Reading a minibinder interface on GDP-mannose pyrophosphatase

The starting design was a 67-residue minibinder that rested its first and third helices against GDP-mannose pyrophosphatase from an FCB group bacterium.

Target sequence: MQNQSDRGNEPRVLSQSTEFATPWFEVVSKQVANYEGAEVQPYYVIHPPDYVTILAKTADGKVPLVRQFRPALEAYALELPSGHVDKGEDPSEAAARELLEETGYGGGEVNILGQLAPDTGRLGNRLWGFYAAGVEVDPQWRGKTEPGIEVVMRPANQVSEMVASGELMHSHDLAVIAVAITKHLLCV

Starting design: NINEDFLDLMEEFFDEMAANGGKPTEENFEKFYKKLEEIFKKYGADEKEKEEYRKRFERQLRKRLGQ

Predicted starting complex, target first:
């Protein structure tokens, strides 16, 4: 049953090649069989490093957020701490590193919320969502942030309202928050 | 401390890069790395710490240039 003819008719990737590469991402052409009426056709995918996003909460119920200018939006955006996974780096280590570098917070227990797809139509990478309870200011942090980043601390019980009002607008963050809510790590 | 001096140096680099239309020059990099070595000497950074700061700068540079 599992190796029958309908397996032979399903879409599948036969091969791929790198069409264009920079230090930051690749553009890949995949040769796809049995896709949308074509026997074999190319499908183009952008493949950046994997992303991490971390929802951290302090013992007194605050969530570290970051505000930074986003050229693609032509505006400042309020976001969860996030970044890229370095080559050879574990996603949970990347999440803790980005939290510390962007906000000065650490020391909590980092737990995976899920592996998400940031854009199923175009991006081949993954978004790794994390939750960390009991984070606190790193003892060596003196309050200085990376250039262009402002740390904004908000009560965890305001996060759902911030989503509803559009104050938090980054779709990756909203996805991570939604998973946290369904796992009962945040209140609605 | 070393982290604050490093962050100040990165801010200087990115301000100079912005003043040059968003394109870093060879002189920008030479100045940055020279000052970075001065910071490492000032605080007695070991080779592990030096490599971690170099990687941190490279990550921020990639974010600004390649997104």
């Amino acid at each position: 049953m599992q190796n029958q003819s309908d397996r032979g008719n399903e879409p599948r990737v036969l091969s791929q090649s790198t069409e264009f590469a920079t230090p930051w991402f690749e553009v890949v052409s995949k040769q796809v069989a049995n896709y949308e009426g074509a026997e074999v056709q190319p499908y183009y995918v952008i493949h950046p490093p994997d992303y991490v996003t971390i929802l951290a909460k302090t013992a007194d119920g605050k969530v570290p957020l970051v505000r930074q200018f986003r050229p693609a939006l032509e505006a400042y955006a309020l976001e969860l701490p996030s970044g890229h996974v370095d080559k050879g780096e574990d996603p949970s280590e990347a999440a803790a590193r980005e939290l510390l570098e962007e906000t000065g917070y650490g020391g909590g227990e980092v737990n995976i919320l899920g592996q998400l797809a940031p854009d199923t139509g175009r991006l081949g990478n993954r978004l790794w969502g994390f939750y960390a309870a009991g984070v606190e200011v790193d003892p060596q942090w003196r309050g200085k942030t990376e250039p262009g980043i402002e740390v904004v601390m908000r009560p965890a019980n305001q996060v759902s309202e911030m989503v509803a009002s559009g104050e938090l607008m980054h779709s990756h963050d909203l996805a991570v928050i939604a998973v946290a809510i369904t796992k009962h790590l945040l209140c609605v | 401390n070393i982290n604050e001096d490093f962050l100040d140096l990165m801010e200087e680099f990115f301000d100079e890069m912005a003043a040059n239309g968003g394109k870093p020059t060879e002189e920008n990099f030479e100045k940055f790395y020279k000052k970075l070595e001065e910071i490492f000497k000032k605080y007695g950074a070991d080779e592990k710490e030096k490599e971690e700061y170099r990687k941190r700068f490279e990550r921020q540079l990639r974010k600004r240039l390649g997104q």

Helix 1 lay along the target's loop from Gln140 to Pro147. Helix 3 met that loop too, along with the target's acidic Asp86 and Glu101 and its aromatic Trp24. All structures and binding changes here were computed, not measured. Each trial altered the baseline, the best design up to that point.

The first trial combined R59F and R62Q. Arg59 had formed salt bridges with the target's Asp86 and Glu101, while Arg62 lay against its Trp24. Predicted affinity fell far below the baseline, and no reliable pose emerged. Losing the salt bridges may have mattered, though the changes were not separated.

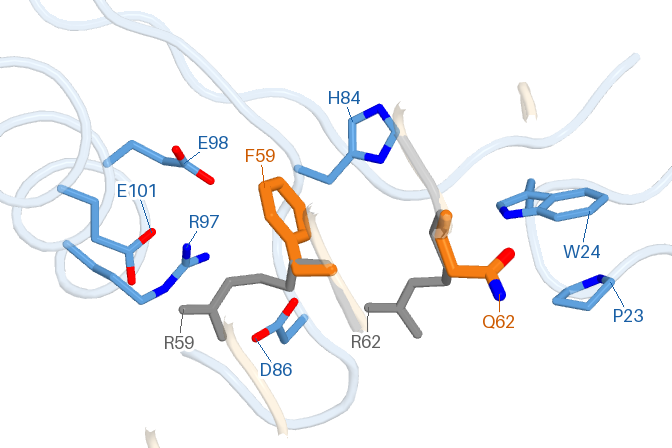
R59F and R62Q overlaid on the earlier pose near target Trp24, Asp86 and Glu101, with old side chains gray, new ones orange and target residues blue. Here and below, any dashes link polar atoms that lie close in one sampled model; the text goes by what most predictions agree on, which may be fewer bonds.

R62F replaced only the arginine beside the target's Trp24. The model suggested that affinity stayed about where it was. Phenylalanine touched both Trp24 and His84, so an aromatic ring seemed an adequate substitute. The baseline stood.

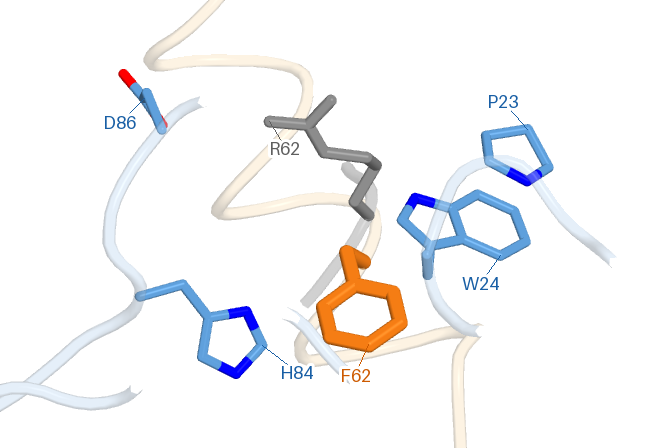
R62F beside target Trp24 and His84.

Next came E11Q, Q60K and K63R. Glu11 had grazed the target's Lys144 and Pro147, Gln60 had hydrogen-bonded to Glu146, and Lys63 had brushed Gln68 and Glu102. Together they helped predicted binding and became the baseline. Gln11 packed against Pro147, Lys60 paired with Glu98 and Glu146, and Arg63 paired with Glu102, despite the target's positive Arg70 nearby. Added positive charge plausibly suited this acidic surface, but no single change could take the credit.

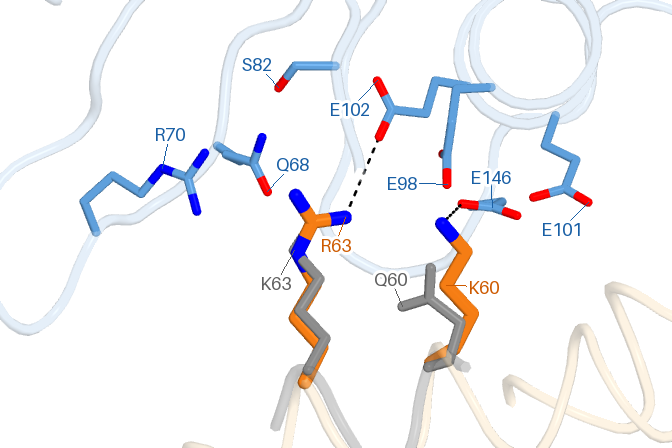
Q60K and K63R near target Glu98, Glu102 and Glu146.

L7Q altered a leucine resting on the target's Lys144 and Glu146. With it, the binder was expected to bind worse, and its placement became uncertain. Leucine probably covered the nonpolar stems of those side chains better than a polar amide could.

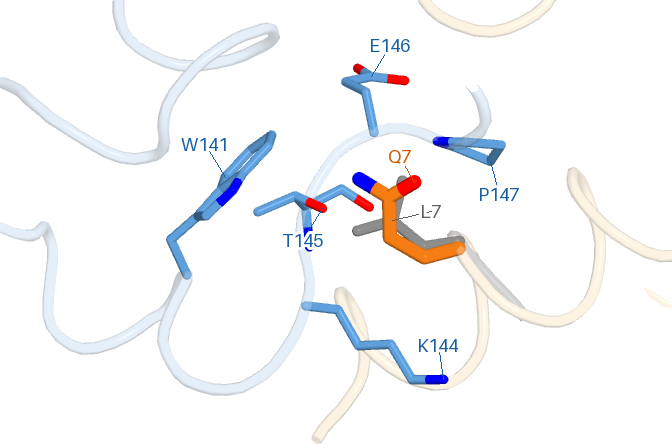
L7Q beside target Lys144, Thr145 and Glu146.

R64M replaced an arginine that by now only skimmed the target's Pro147 and Gly148. On its own, it appeared to favor binding in the model, and it was kept. Methionine made no lasting target contact, so the benefit may have been indirect. The binder's Glu4 gained a salt bridge to Lys144, Met10 reached Glu146, and Lys60 traded its Glu146 salt bridge for a hydrogen bond to Pro147's backbone.

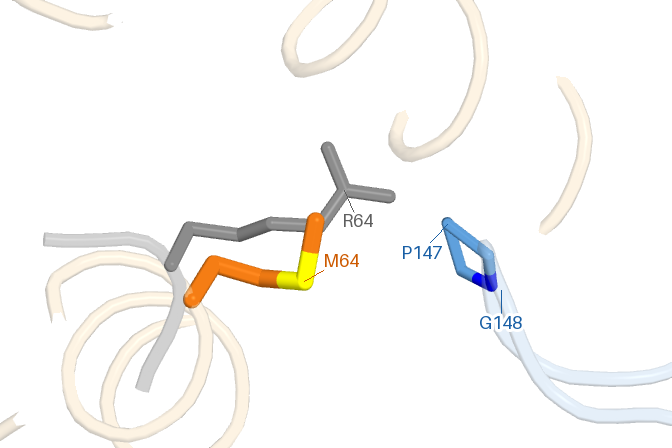
R64M near target Pro147 and Gly148.

Q67N shortened the binder's last residue, which leaned on the target's Trp24. Predicted affinity showed no real departure from the baseline. Asparagine kept the contact, suggesting either amide would serve, and glutamine stayed.

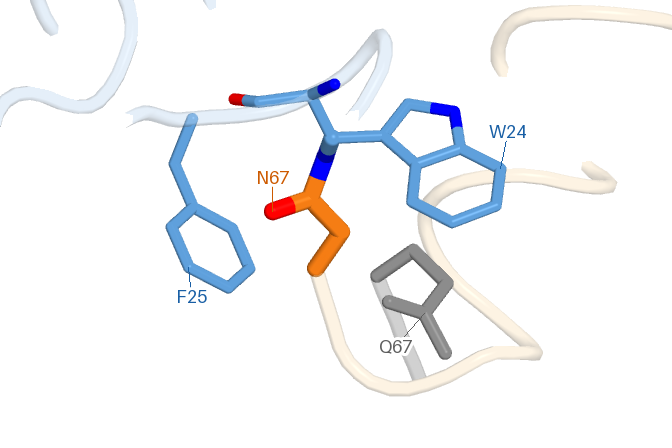
Q67N beside target Trp24 and Phe25.

M10S changed a methionine covering the target's Glu146 and Pro147. The model put affinity far lower than before. Serine scarcely reached Pro147, and the binder's Arg56 lost its packing on Glu146 and its hydrogen bond to Glu101's backbone. Methionine's nonpolar bulk likely supported that whole patch.

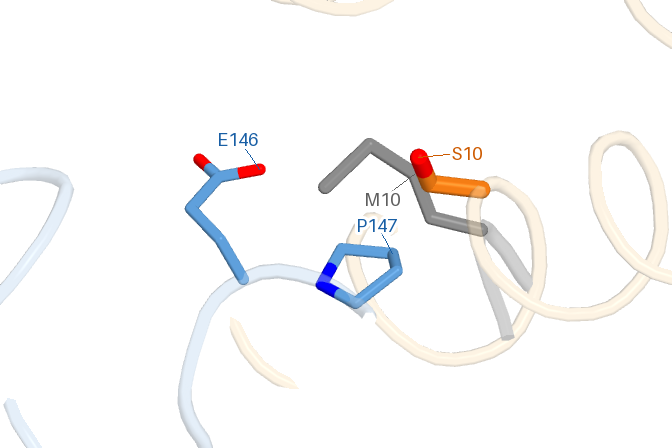
M10S beside target Glu146 and Pro147.

Then came R56K. Arg56 had packed against the target's Glu101 and Glu146, hydrogen-bonding to the first's backbone and forming a salt bridge with the second. The swap badly hurt predicted binding and left no dependable pose. Charge alone seemed insufficient, perhaps because arginine's broad guanidinium group can engage several partners at once.

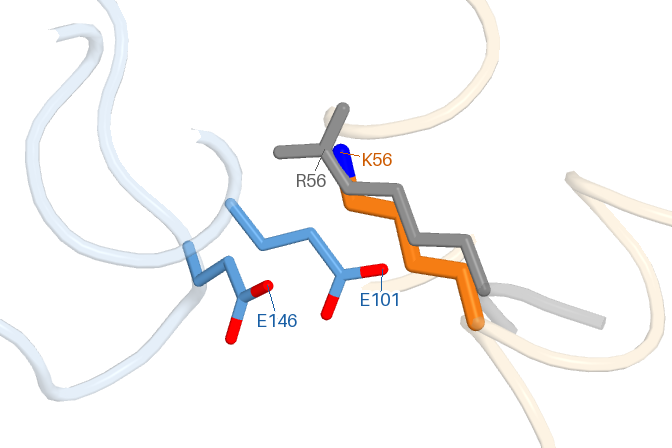
R56K near target Glu101 and Glu146.

K60L replaced a lysine that touched the target's Glu146 and hydrogen-bonded to Pro147's backbone. This variant was expected to bind about as well as the baseline. Leucine still packed on Pro147, while the binder's Arg63 picked up that hydrogen bond and a Glu146 salt bridge, possibly compensating. Lysine was retained.

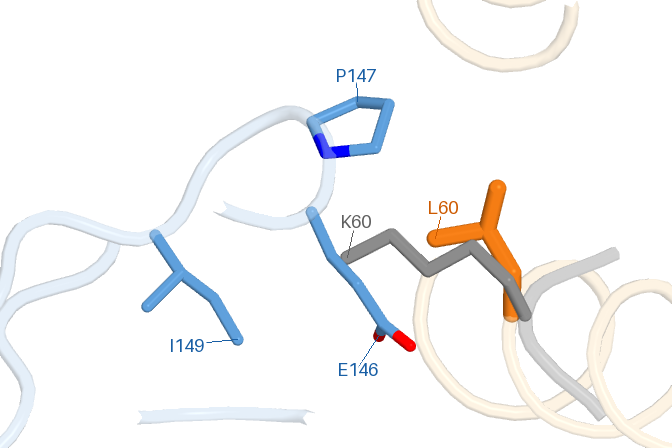
K60L near target Glu146, Pro147 and Ile149.

L7D, D8Y and R56N arrived together. Leu7 had lain along the target's Lys144 to Glu146, Asp8 had paired with Lys144, and Arg56 had linked Glu101 and Glu146. The set appeared to disfavor predicted binding strongly, with no settled pose. It removed nonpolar packing and two salt bridges, so blame could not be apportioned.

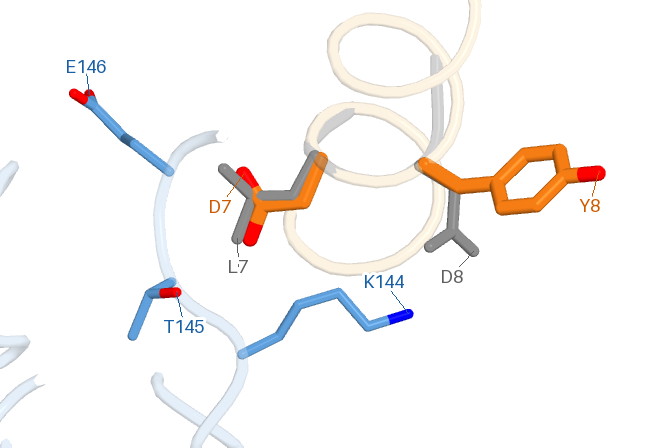
L7D and D8Y overlaid on the earlier pose beside target Lys144, Thr145 and Glu146.

R63K restored the original lysine where arginine had been pairing with the target's Glu98 and Glu102. Computed affinity improved, making this the baseline. Lysine held both salt bridges and added a hydrogen bond to the target's Ser82 backbone, so its compact tip may have fitted better. The earlier three-change gain had probably come from positions 11 or 60.

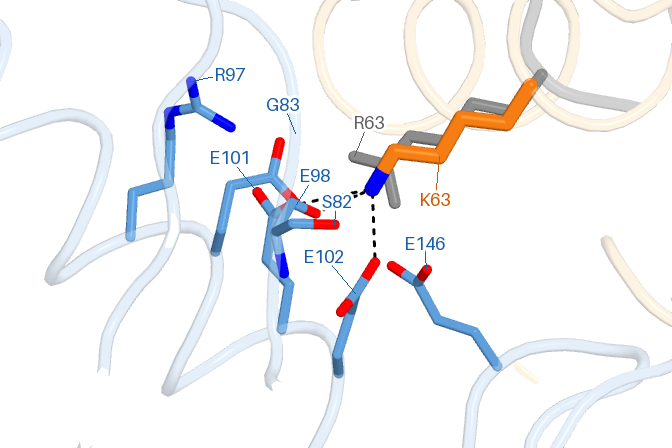
R63K among target Ser82, Glu98 and Glu102.

Q11F was paired with R62H. Gln11 had touched the target's Pro147, and Arg62 had contacted Trp24 and hydrogen-bonded to His84. The model suggested lower affinity. Phe11 spread across Lys144, Glu146 and Pro147, while His62 hydrogen-bonded to Trp24 but left His84, and the binder's Lys63 lost its bond to Ser82. Those losses may have outweighed the wider packing.

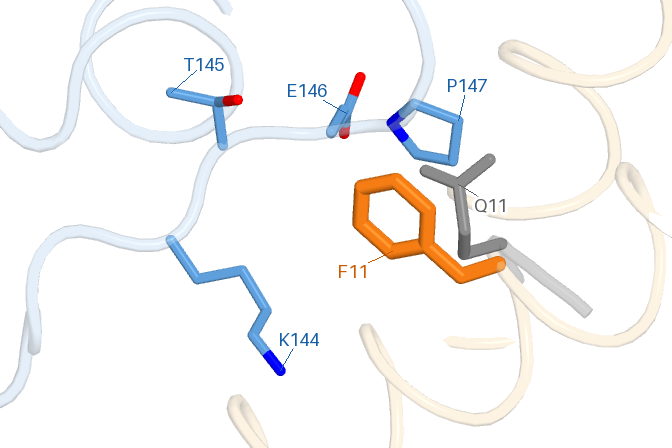
Q11F beside target Lys144, Glu146 and Pro147.

The next trial was R59N, at the arginine bridging the target's Asp86 and Glu101 beside its Arg97. It hurt predicted binding severely. Asparagine managed only a hydrogen bond to Asp86, and likely lacked the reach and charge to hold both acids.

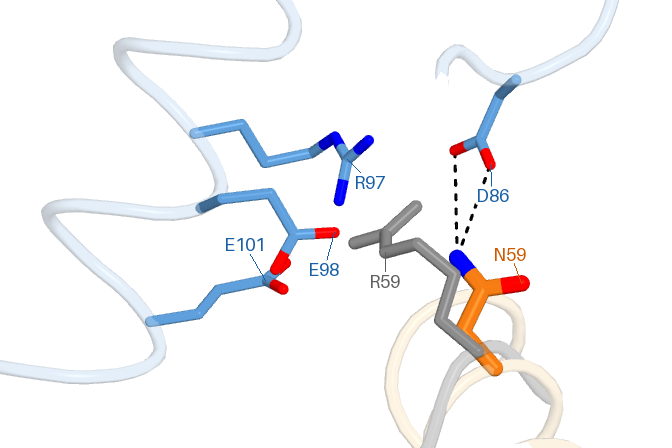
R59N near target Asp86, Arg97 and Glu101.

N3L and E4D changed the start of helix 1, where Asn3 had hardly met the target's Gln140 and Glu4 had rested on Arg142. With both, the binder was expected to bind better, and they were carried forward. Leu3 packed against Gln140 and Trp141, and Asp4 against Lys144, although the binder's Lys63 lost its Ser82 bond. Leucine against tryptophan was a plausible benefit, though neither change was tested alone.

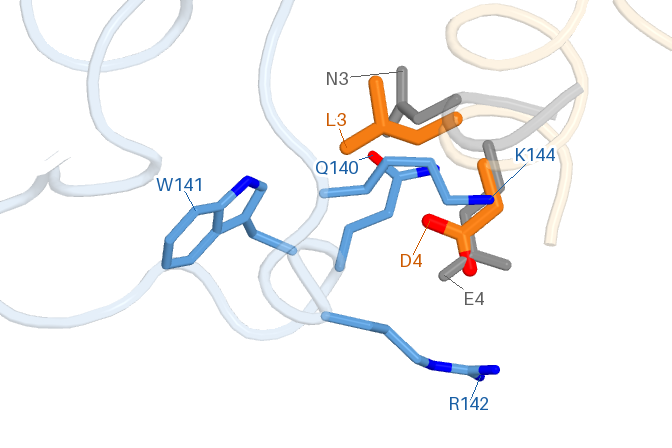
N3L and E4D near target Gln140, Trp141, Arg142 and Lys144.

L3M, D4S and R62K followed. Leu3 had covered the target's Gln140 and Trp141, Asp4 its Lys144, and Arg62 its Trp24 and His84. Together they appeared to disfavor binding in the model. Met3 kept leucine's partners, Ser4 hydrogen-bonded to Lys144, and Lys62 shifted from His84 toward the target's Pro23 while staying on Trp24. Losing His84, or the negative charge near Lys144, could have contributed.

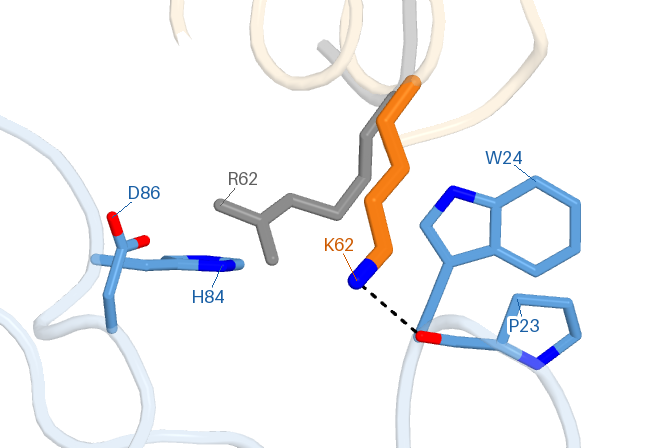
R62K near target Pro23, Trp24 and His84.

M10E and F14S replaced two residues packed on the target's Pro147, with Met10 also touching Glu146. Predicted affinity declined sharply, and the model could not place the binder reliably. The pair stripped nonpolar cover from the proline and probably put one acid beside another.

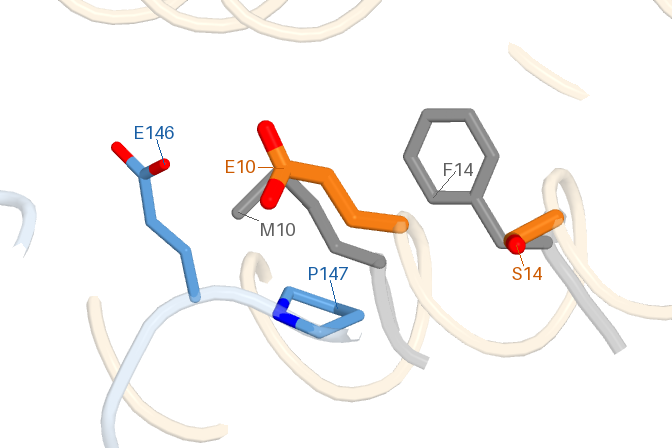
M10E and F14S beside target Glu146 and Pro147.

D8V changed the aspartate paired with the target's Lys144. The model left affinity far below the baseline. Valine found no consistent partner, the binder's Asn1 and Leu3 let go of Gln140, and Met10 left Glu146. Helix 3 gained polar contacts, but the salt bridge had apparently been anchoring helix 1.

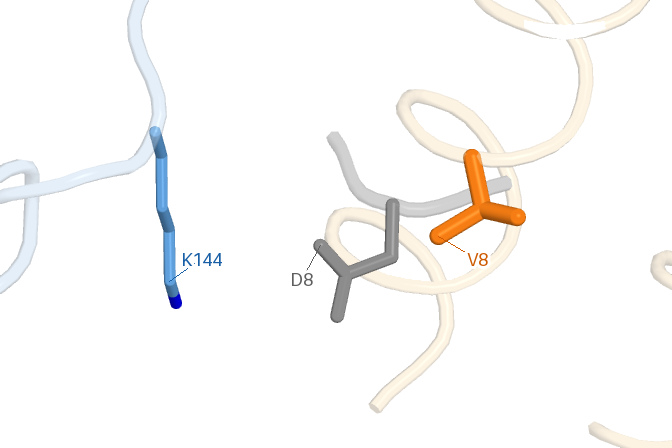
D8V near target Lys144.

R59E reversed the charge facing the target's Asp86 and Glu101. It greatly hurt predicted binding and gave no trustworthy pose. Repulsion from those acids was the likely cause, consistent with the other replacements of Arg59.

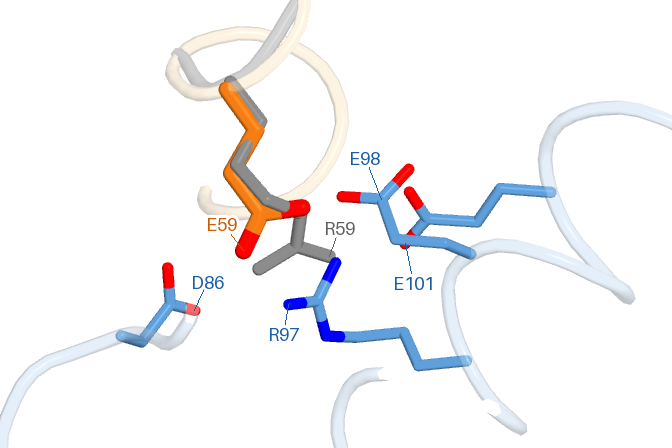
R59E overlaid on the earlier pose near target Asp86, Arg97 and Glu101.

The best design carried N3L, E4D, E11Q, Q60K and R64M. It was predicted to bind far better than the start, with a confidently modelled interface.

Final design: NILDDFLDLMQEFFDEMAANGGKPTEENFEKFYKKLEEIFKKYGADEKEKEEYRKRFERKLRKMLGQ

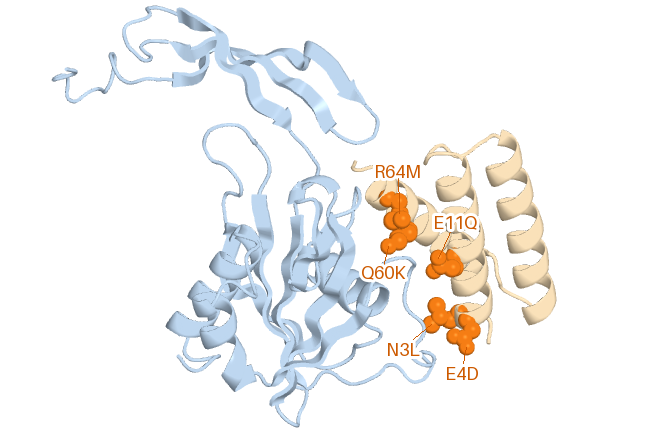
The final complex, with the target pale blue, the binder pale orange and side chains differing from the start as orange spheres.

For this target, the predictions favor a basic helix 3: Arg56 at the target's Glu101 and Glu146, Arg59 at Asp86 and Glu101, and lysine over arginine at binder position 63, facing Glu98 and Glu102. On helix 1, they favor Asp8 opposite the target's Lys144, with nonpolar Leu7 and Met10 covering the loop through Pro147. The binder's Leu3, Asp4, Gln11 and Phe14 also line that loop, though their separate contributions are unresolved.

There is more freedom at binder position 60 (lysine or leucine), 62 (arginine or phenylalanine, reaching the target's Trp24 and His84) and 67 (either amide), while 64 prefers methionine to arginine. The predictions argue against polar replacements at 7 and 10, removing the acid at 8, a neutral or acidic residue at 59, and assuming that lysine can stand in for Arg56.